# Side-chain changes in a nanobody designed against arsenate reductase

The target is a bacterial arsenate reductase: MVTVYEKRTCTTCRQLSALLAERGVDAERVEYHVEGLREDELRELLRKAGLRPSQALRMREDGAGELAAAGDEEAIVAAMVARPELLQRPIVVNGDRAVLARPVERVLEIL

The starting nanobody, numbered sequentially like the target, is: QVQLQESGGGLVQAGGSLRLSCTTSGLTYDYLIISWFRQAPGEEREFVGAIRERSGSTDYADSVKGRFTISRDNAKNTFYLQMNSLKTEDTAVYYCAALVIRIGRSVTIRLYWGQGTQVTVSS

Structure prediction before any mutation:
């Protein structure tokens, strides 16, 4: 069973759900934009995925351009905790491994 | 109205020191990061370093580590960039920037820029 950090209305998240269902993979789904993200949870997620905060920033969100331009990775963590929608999705966790599933086939790397 | 004003730029010989100031006014924030950037003619703007107001922790670009230090005047809305062991490649217009995060009914994120101050390092 994997854990999927997602937003249900996101097209990429729906595509990932279809792929996991096709492959018979059980998933715990976390709607992090509603439930929120603790800082320790966010840092662990990014560590497992091998991503700097700037690499996981959803550039389409208001304020993302400013965060990227400011050049401070710690500020991005603080911003994501305050406004979790700044975190790009879907992110899939399987034990000690995680991936930003863009494209969704990247999930196969950690199954 | 948010304002950032840099000062302290000028001409200095290689190996010398210079202190830049960034005086801020009109900032309201829950989280504030003051960053320094520089831009040489024909180059892209380059990150120099940052200080997080809440914790006082700092980060620096590799090219300036050990030579540049960012600090804050506790009594004033002023942030400093102390530049030591200056090199001719440090010649640039230096900008301070404020990344402001406000947490209210919604979270807002704004980036404000100063007008810049020229630093010229001669050999």
């Amino acid at each position: 069973m994997v854990t999927v950090y997602e937003k249900r209305t996101c097209t990429t998240c729906r595509q990932l759900s279809a792929l996991l269902a096709e492959r018979g993979v059980d998933a715990e789904r976390v709607e992090y934009h509603v439930e929120g993200l603790r800082e320790d949870e966010l840092r662990e997620l990014l560590r497992k995925a091998g991503l700097r905060p700037s690499q996981a920033l959803r550039m389409r969100e208001d304020g993302a351009g400013e965060l990227a331009a400011a050049g401070d990775e710690e500020a991005i963590v603080a911003a994501m905790v305050a406004r979790p929608e700044l975190l790009q999705r879907p992110i899939v966790v399987n034990g000690d491994r995680a991936v930003l599933a863009r494209p969704v086939e990247r999930v196969l790397e950690i199954l | 109205q948010v304002q950032l004003q840099e000062s302290g730029g000028g001409l200095v010989q290689a190996g010398g020191s210079l202190r830049l100031s960034c005086t801020t006014s009109g900032l309201t924030y829950d989280y504030l990061i003051i960053s320094w950037f520089r831009q040489a003619p024909g180059e892209e703007r380059e990150f120099v370093g940052a200080i997080r107001e809440r914790s006082g922790s700092t980060d620096y670009a590799d090219s300036v580590k050990g030579r540049f230090t960012i600090s804050r005047d506790n009594a004033k809305n002023t942030f400093y960039l102390q530049m030591n062991s200056l090199k001719t490649e440090d010649t640039a217009v230096y900008y301070c920037a404020a990344l402001v995060i406000r947490i209210g009914r919604s979270v807002t994120i704004r980036l404000y820029w100063g007008q810049g101050t020229q630093v010229t390092v001669s050999s």

All structures and binding effects here are computed estimates, and only experiments could confirm them.

## Asparagine in place of Arg52

The binder's Arg52, in CDR2, forms a salt bridge with the target's Asp72 and rests against Glu74. Asparagine in its place makes predicted binding about the same, and the starting design stays.

Asn52 only grazes Asp72. Since losing the salt bridge costs so little, that charge pair is probably not essential.

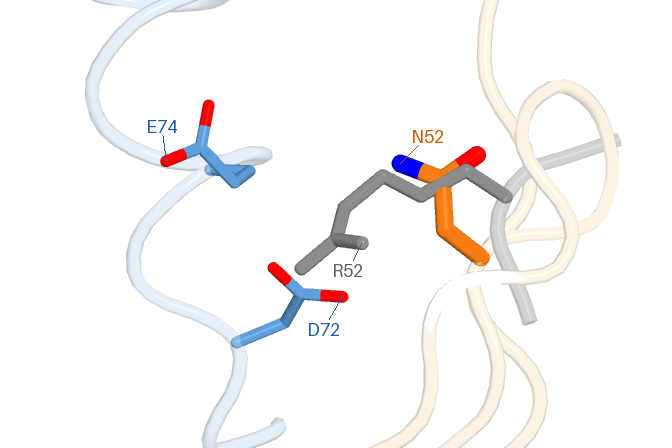
Asparagine (orange) replaces Arg52 (gray) near the target's Asp72 and Glu74 (blue). Each close-up shows one of several predicted models, with close polar atoms joined by dashes; a bond that most other predictions lack is treated as absent in the text.

## Phenylalanine in place of Ile103

Ile103, in the binder's CDR3, lies against Ala82 on a target helix. The phenylalanine variant's predicted engagement with the target fades, so isoleucine stays.

The ring still reaches Ala82 but finds no new partner. A flat aromatic group may fit this small methyl side chain less well than a branched aliphatic one does.

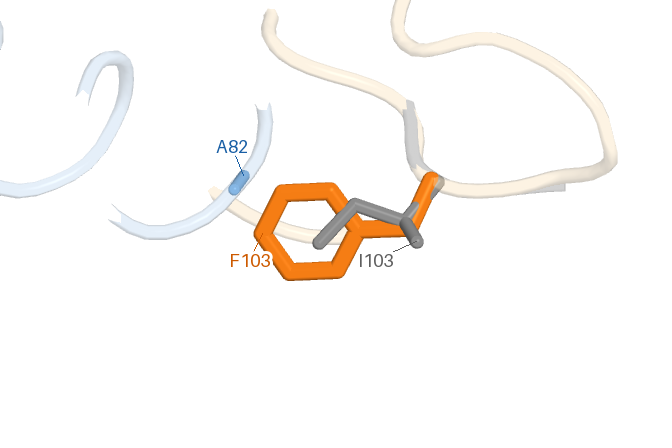
Phenylalanine replaces Ile103 beside the target's Ala82.

## Isoleucine in place of Tyr31

Tyr31, in the binder's CDR1, just brushes the target's Ala78. In the isoleucine variant, the modelled interaction is greatly weakened, and the change is dropped.

The binder no longer settles into a reliable position. So faint an original contact does not explain so large a loss.

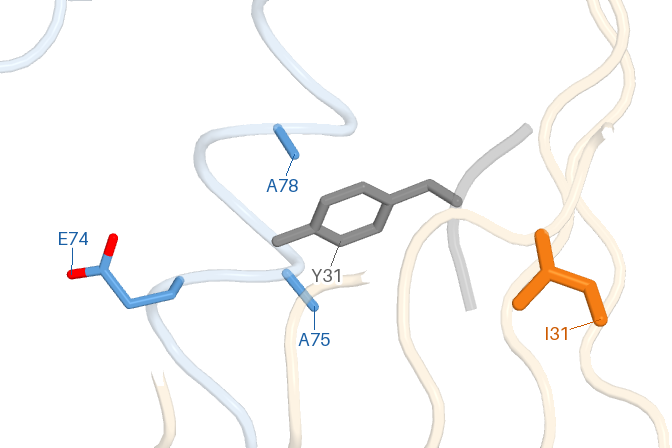
Isoleucine replaces Tyr31 near the target's Glu74, Ala75 and Ala78.

## Tyrosine in place of Leu111

The binder's Leu111, in CDR3, sits against the target's helical Glu66 and Ala69. The tyrosine variant's predicted grip is looser than before, so leucine remains.

The placement of this variant is uncertain. Tyrosine is longer and more rigid than leucine, and may not tuck against the helix as neatly.

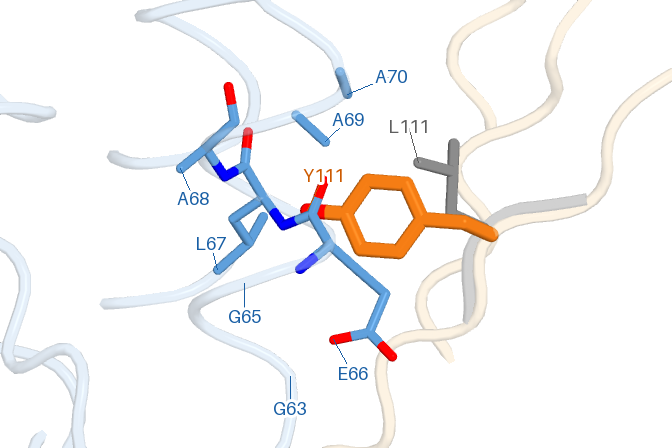
Tyrosine replaces Leu111, overlaid on the earlier pose near the target's Glu66 and Ala69.

## Methionine in place of Leu99

Leu99, in the binder's CDR3, nestles among the target's Glu66, Leu67 and Ala70. The computed verdict on methionine is a loss, and it is not kept.

No dependable binding arrangement emerges. Both side chains are hydrophobic, so the likely difference is shape: leucine's compact fork may fill this spot better than a flexible, unbranched chain.

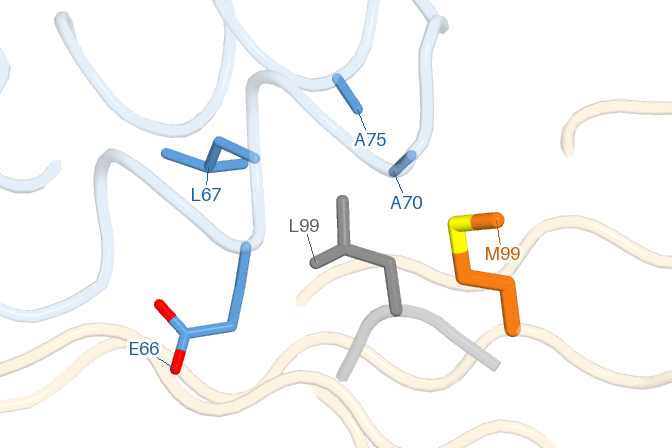
Methionine replaces Leu99 near the target's Glu66, Leu67 and Ala70.

## Aspartate in place of Leu111

Leu111 again meets the target's Glu66 and Ala69 in the best design so far. The binder bearing aspartate there is predicted to engage the target far less tightly, and is set aside.

Its position on the target is unresolved. Aspartate probably both removes nonpolar contact and brings a negative charge up to Glu66. Together with the tyrosine result, this suggests a preference for a medium-sized aliphatic residue.

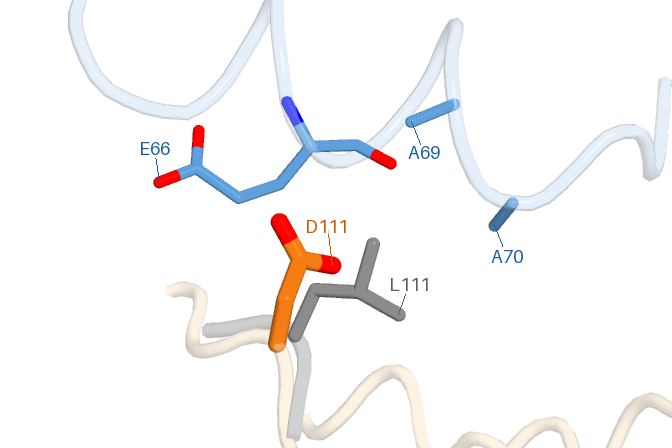
Aspartate replaces Leu111, overlaid on the earlier pose near the target's Glu66, Ala69 and Ala70.

## Lysine in place of Arg52

The binder's Arg52 pairs with the target's Asp72 and leans on Glu74. Lysine in its place makes predicted binding weaker, so arginine stays.

The model cannot place this variant with confidence. Lysine keeps the positive charge yet fares worse than neutral asparagine, so charge alone seems insufficient. The flat, hydrogen-bonding end group found in both arginine and asparagine may matter more.

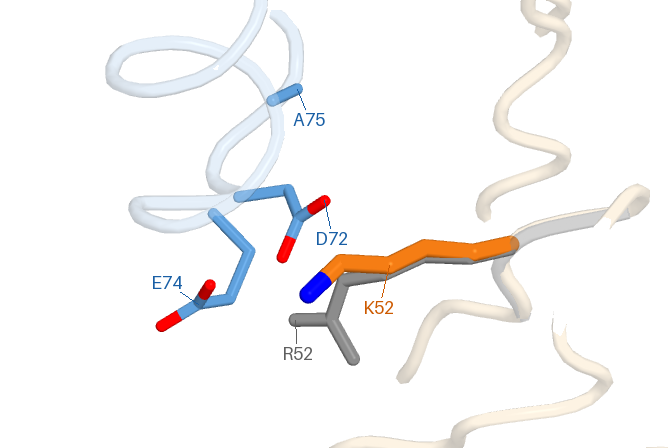
Lysine replaces Arg52, overlaid on the earlier pose near the target's Asp72 and Glu74.

## Arginine in place of Ser35

Ser35, in the binder's CDR1, hydrogen-bonds to the backbone of the target's Ala70. The arginine variant's engagement with the target is expected to weaken, and serine is retained.

No clear docking position is found. A serine that reaches the target backbone implies a close approach, which probably leaves no room for arginine.

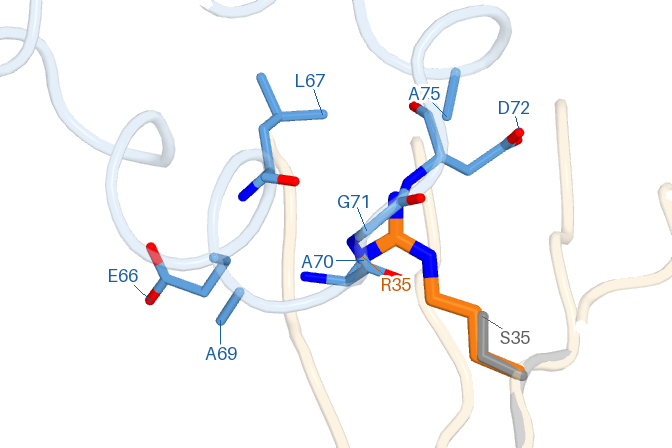
Arginine replaces Ser35, overlaid on the earlier pose near the target's Ala70, Gly71 and Asp72.

## Valine in place of Ile101

Ile101, in the binder's CDR3, contacts Ala79 on a target helix. In the valine variant, the predicted interaction is weakened, so the starting design still stands.

The geometry of the complex becomes doubtful. Valine is one carbon smaller, and alanine offers little side chain to close the gap, so the extra reach of isoleucine may be needed.

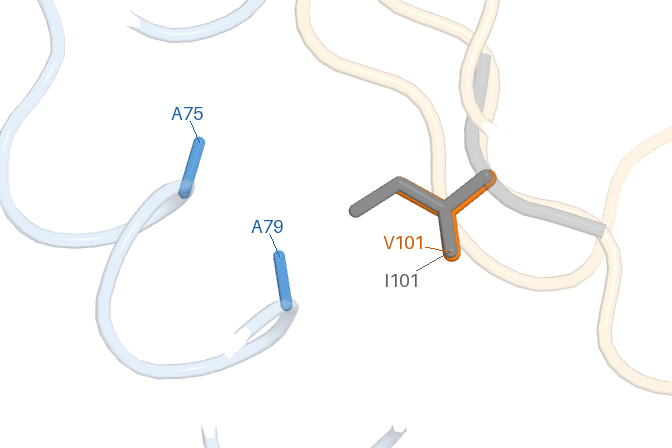
Valine replaces Ile101 near the target's Ala75 and Ala79.

## Glutamate in place of Tyr31

The binder's Tyr31 makes only glancing contact with the target's Ala78. The glutamate variant's predicted grip is tighter than before, and it becomes the best design so far.

Glu31 itself has no consistent partner, although the binder's Ala50 now touches the target's Asp72. These contacts do not readily explain the gain. Given the isoleucine result, the effect may be indirect, perhaps through the conformation of CDR1.

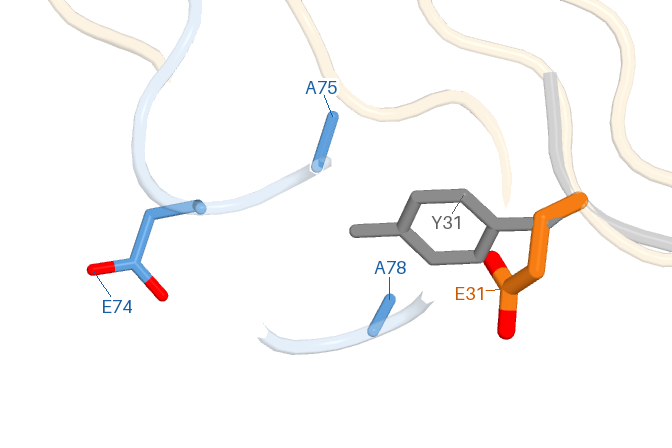
Glutamate replaces Tyr31 near the target's Glu74, Ala75 and Ala78.

## Threonine in place of Ile33

In the Glu31 design, the binder's Ile33, in CDR1, presses against the target's Asp72 and Ala75. The computed verdict on threonine is a large gain, and the change is carried forward alongside Glu31.

Thr33 stays against Asp72 and adds a hydrogen bond to it, while giving up Ala75. The binder's Arg52 now also packs against Asp72, and Ala50 no longer does. Threonine is branched like isoleucine but carries a hydroxyl, which likely suits this acidic loop residue better than hydrocarbon alone.

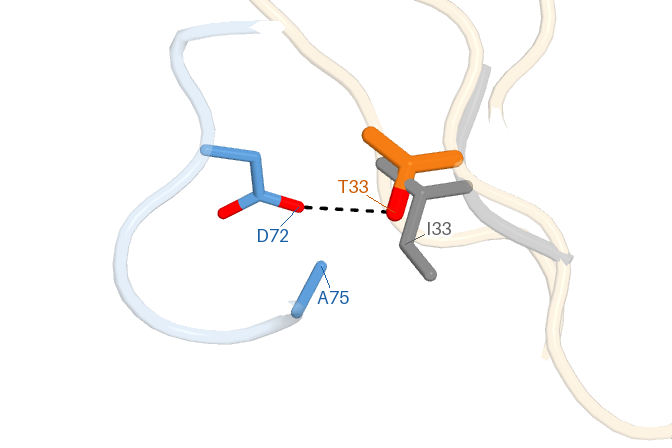
Threonine replaces Ile33 beside the target's Asp72 and Ala75.

## Asparagine in place of Ile109

Ile109, in the binder's CDR3, covers the target's Gly63 and Leu67. The binder bearing asparagine there is predicted to engage the target far less tightly than the best design so far, so isoleucine stays.

The variant has no convincing bound arrangement. A polar amide is probably a poor partner for Leu67, since it would shed water without gaining hydrogen bonds from that side chain.

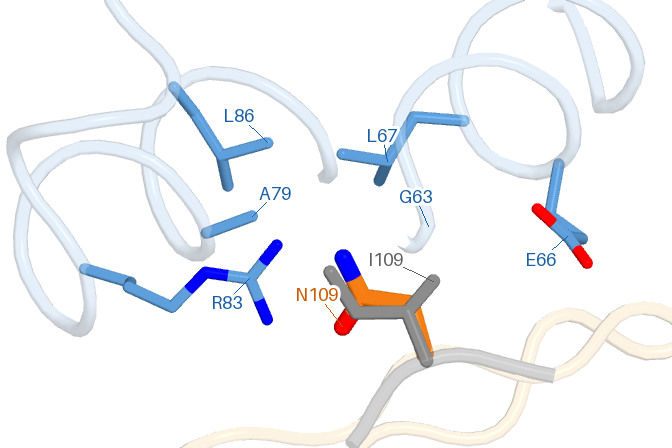
Asparagine replaces Ile109, overlaid on the earlier pose near the target's Gly63 and Leu67.

## Arginine in place of Thr33

The binder's Thr33 sits against the target's Asp72 and hydrogen-bonds to it. Arginine in its place makes predicted binding much weaker, and threonine is kept.

Where this variant would sit is unclear. Arginine could in principle pair with aspartate, but it is probably too long for a space that the shorter threonine and isoleucine can occupy.

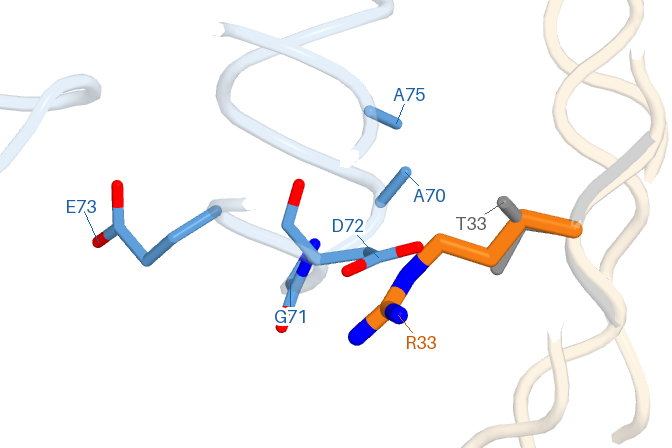
Arginine replaces Thr33, overlaid on the earlier pose near the target's Asp72 and Ala75.

## Asparagine in place of Arg52, with Glu31 and Thr33 present

In the best design so far, the binder's Arg52 contacts the target's Asp72 and Glu74 and forms a salt bridge with Asp72. The asparagine variant's predicted engagement intensifies greatly, and it becomes the new best design.

Asn52 hydrogen-bonds to Asp72 and lies against both Asp72 and Glu74. Elsewhere, the binder's Glu31 gains contact with the target's Ala78, and Ile101 with Ala75. The binder's Phe37 loses the target's Ala70, and Leu111 loses Ala69.

The same change was about neutral in the starting design, so its value depends on context. Thr33 may let Asp72 sit within reach of the short amide, although no variant separates its role from that of Glu31.

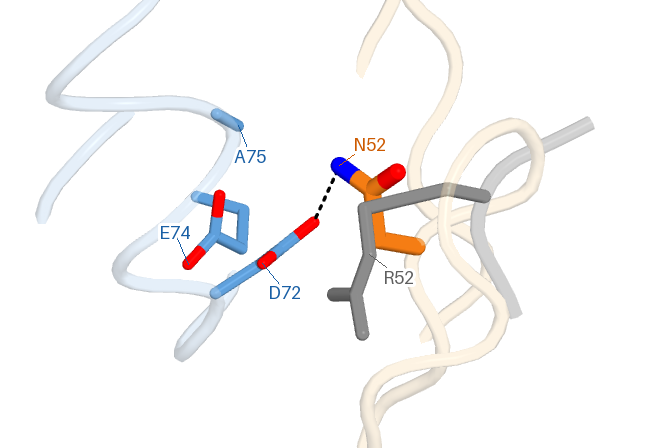
Asparagine replaces Arg52 beside the target's Asp72, Glu74 and Ala75.

## Leucine in place of Ser35

The binder's Ser35 still makes its hydrogen bond to the backbone of the target's Ala70. In the leucine variant, the modelled interaction is greatly weakened, so serine stays.

Leu35 touches Ala70 but cannot make the side-chain hydrogen bond. The binder's Phe47 also loses the target's Gly71, and Leu99 loses Leu67. As with arginine, added bulk probably pushes the surfaces apart.

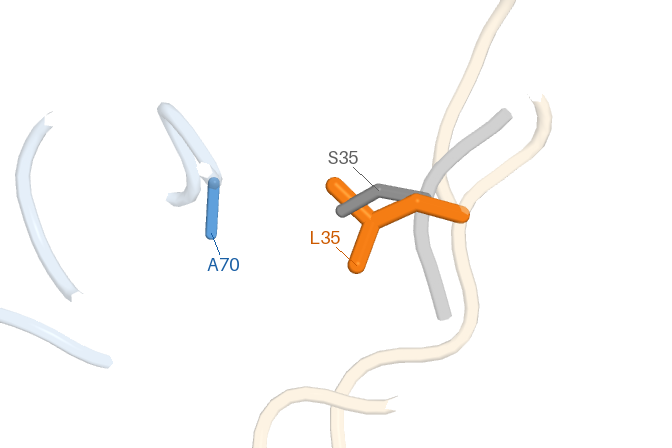
Leucine replaces Ser35 beside the target's Ala70.

## Arginine in place of Ile103

The binder's Ile103 rests on the target's Ala82. The arginine variant's predicted grip is far looser than before, and the change is discarded.

Arg103 keeps contact with Ala82 but forms no salt bridge, while the binder's Ile101 loses the target's Ala75. Like phenylalanine, it suggests that touching Ala82 is not enough, and that a compact nonpolar side chain fits best.

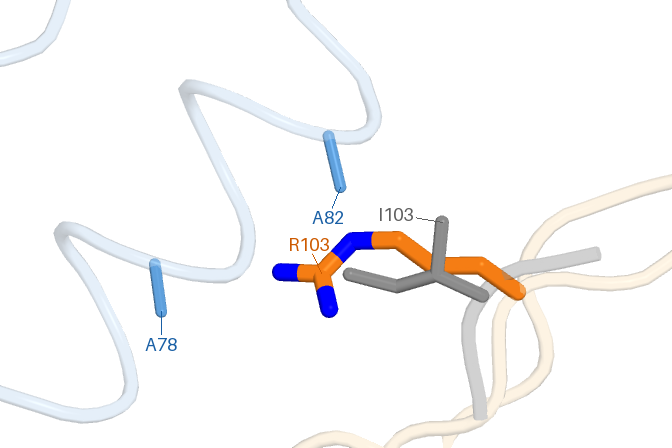
Arginine replaces Ile103 near the target's Ala78 and Ala82.

## Tryptophan in place of Leu99

The binder's Leu99 fits against the target's Glu66, Leu67 and Ala70. The computed verdict on tryptophan is a large loss, so leucine remains.

Trp99 contacts Ala69 and Ala70 instead. The binder's Ile109 picks up the target's Glu66, but Phe47 loses Gly71, and Ile101 loses both Ala75 and Ala79. The large ring appears to pry its neighbours away. As with methionine, hydrophobicity does not seem to compensate for a different shape.

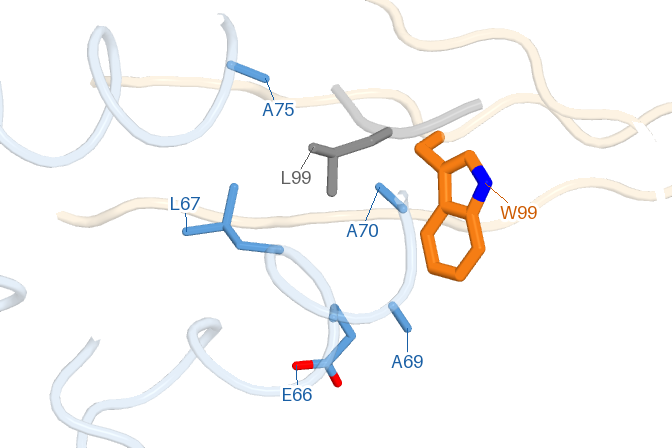
Tryptophan replaces Leu99 near the target's Glu66, Leu67, Ala69 and Ala70.

## Glutamine in place of Asp59

Asp59, in the binder's CDR2, only skims the target's Gly71. The binder bearing glutamine there is predicted to engage the target about as tightly as the best design so far, and aspartate stays.

Gln59 gains a hydrogen bond to the backbone of Gly71. That bond may simply replace one to water, giving little net benefit.

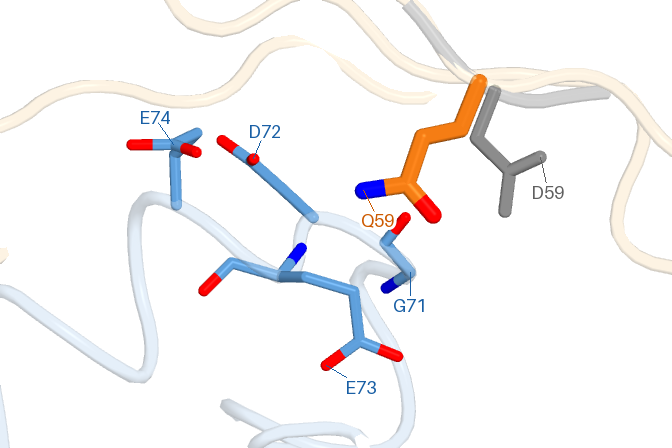
Glutamine replaces Asp59 near the target's Gly71 and Asp72.

## The best design and what the target favors

The best design overall carries Glu31, Thr33 and Asn52. It is predicted to bind far better than the starting nanobody, with a confidently modelled interface.

Its sequence is: QVQLQESGGGLVQAGGSLRLSCTTSGLTYDELTISWFRQAPGEEREFVGAINERSGSTDYADSVKGRFTISRDNAKNTFYLQMNSLKTEDTAVYYCAALVIRIGRSVTIRLYWGQGTQVTVSS

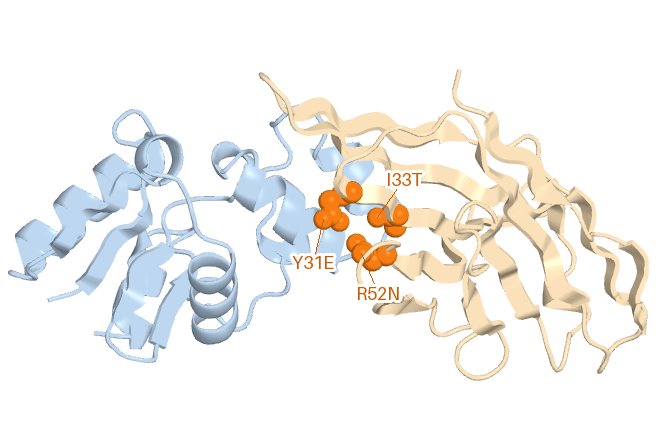
The final complex shows the target in pale blue, the binder in pale orange and the changed side chains as orange spheres.

The predictions favor aliphatic CDR3 side chains over the target's alanine-rich helices. The binder's Leu99, Ile109 and Leu111 cover the region around the target's Glu66 and Leu67, while Ile101 and Ile103 lie along Ala75, Ala79 and Ala82. Every replacement tried at these positions, whether smaller, more flexible, aromatic, polar or charged, is predicted to weaken binding.

At the target's Asp72, the predictions favor short, neutral hydrogen-bonding partners, namely the binder's Thr33 and Asn52 together, over long, positively charged side chains. They also favor the small Ser35 against the target's Ala70 backbone, where bulk is best avoided.

Glutamate is the preferred residue of those tried at binder position 31, though the reason is unclear, and position 59 accepts aspartate or glutamine. The binder's Phe47 meets the target's Gly71, and Val107 meets Ala82 and Arg83, with a backbone hydrogen bond to the latter. Neither position is varied here, so their preferences remain unknown.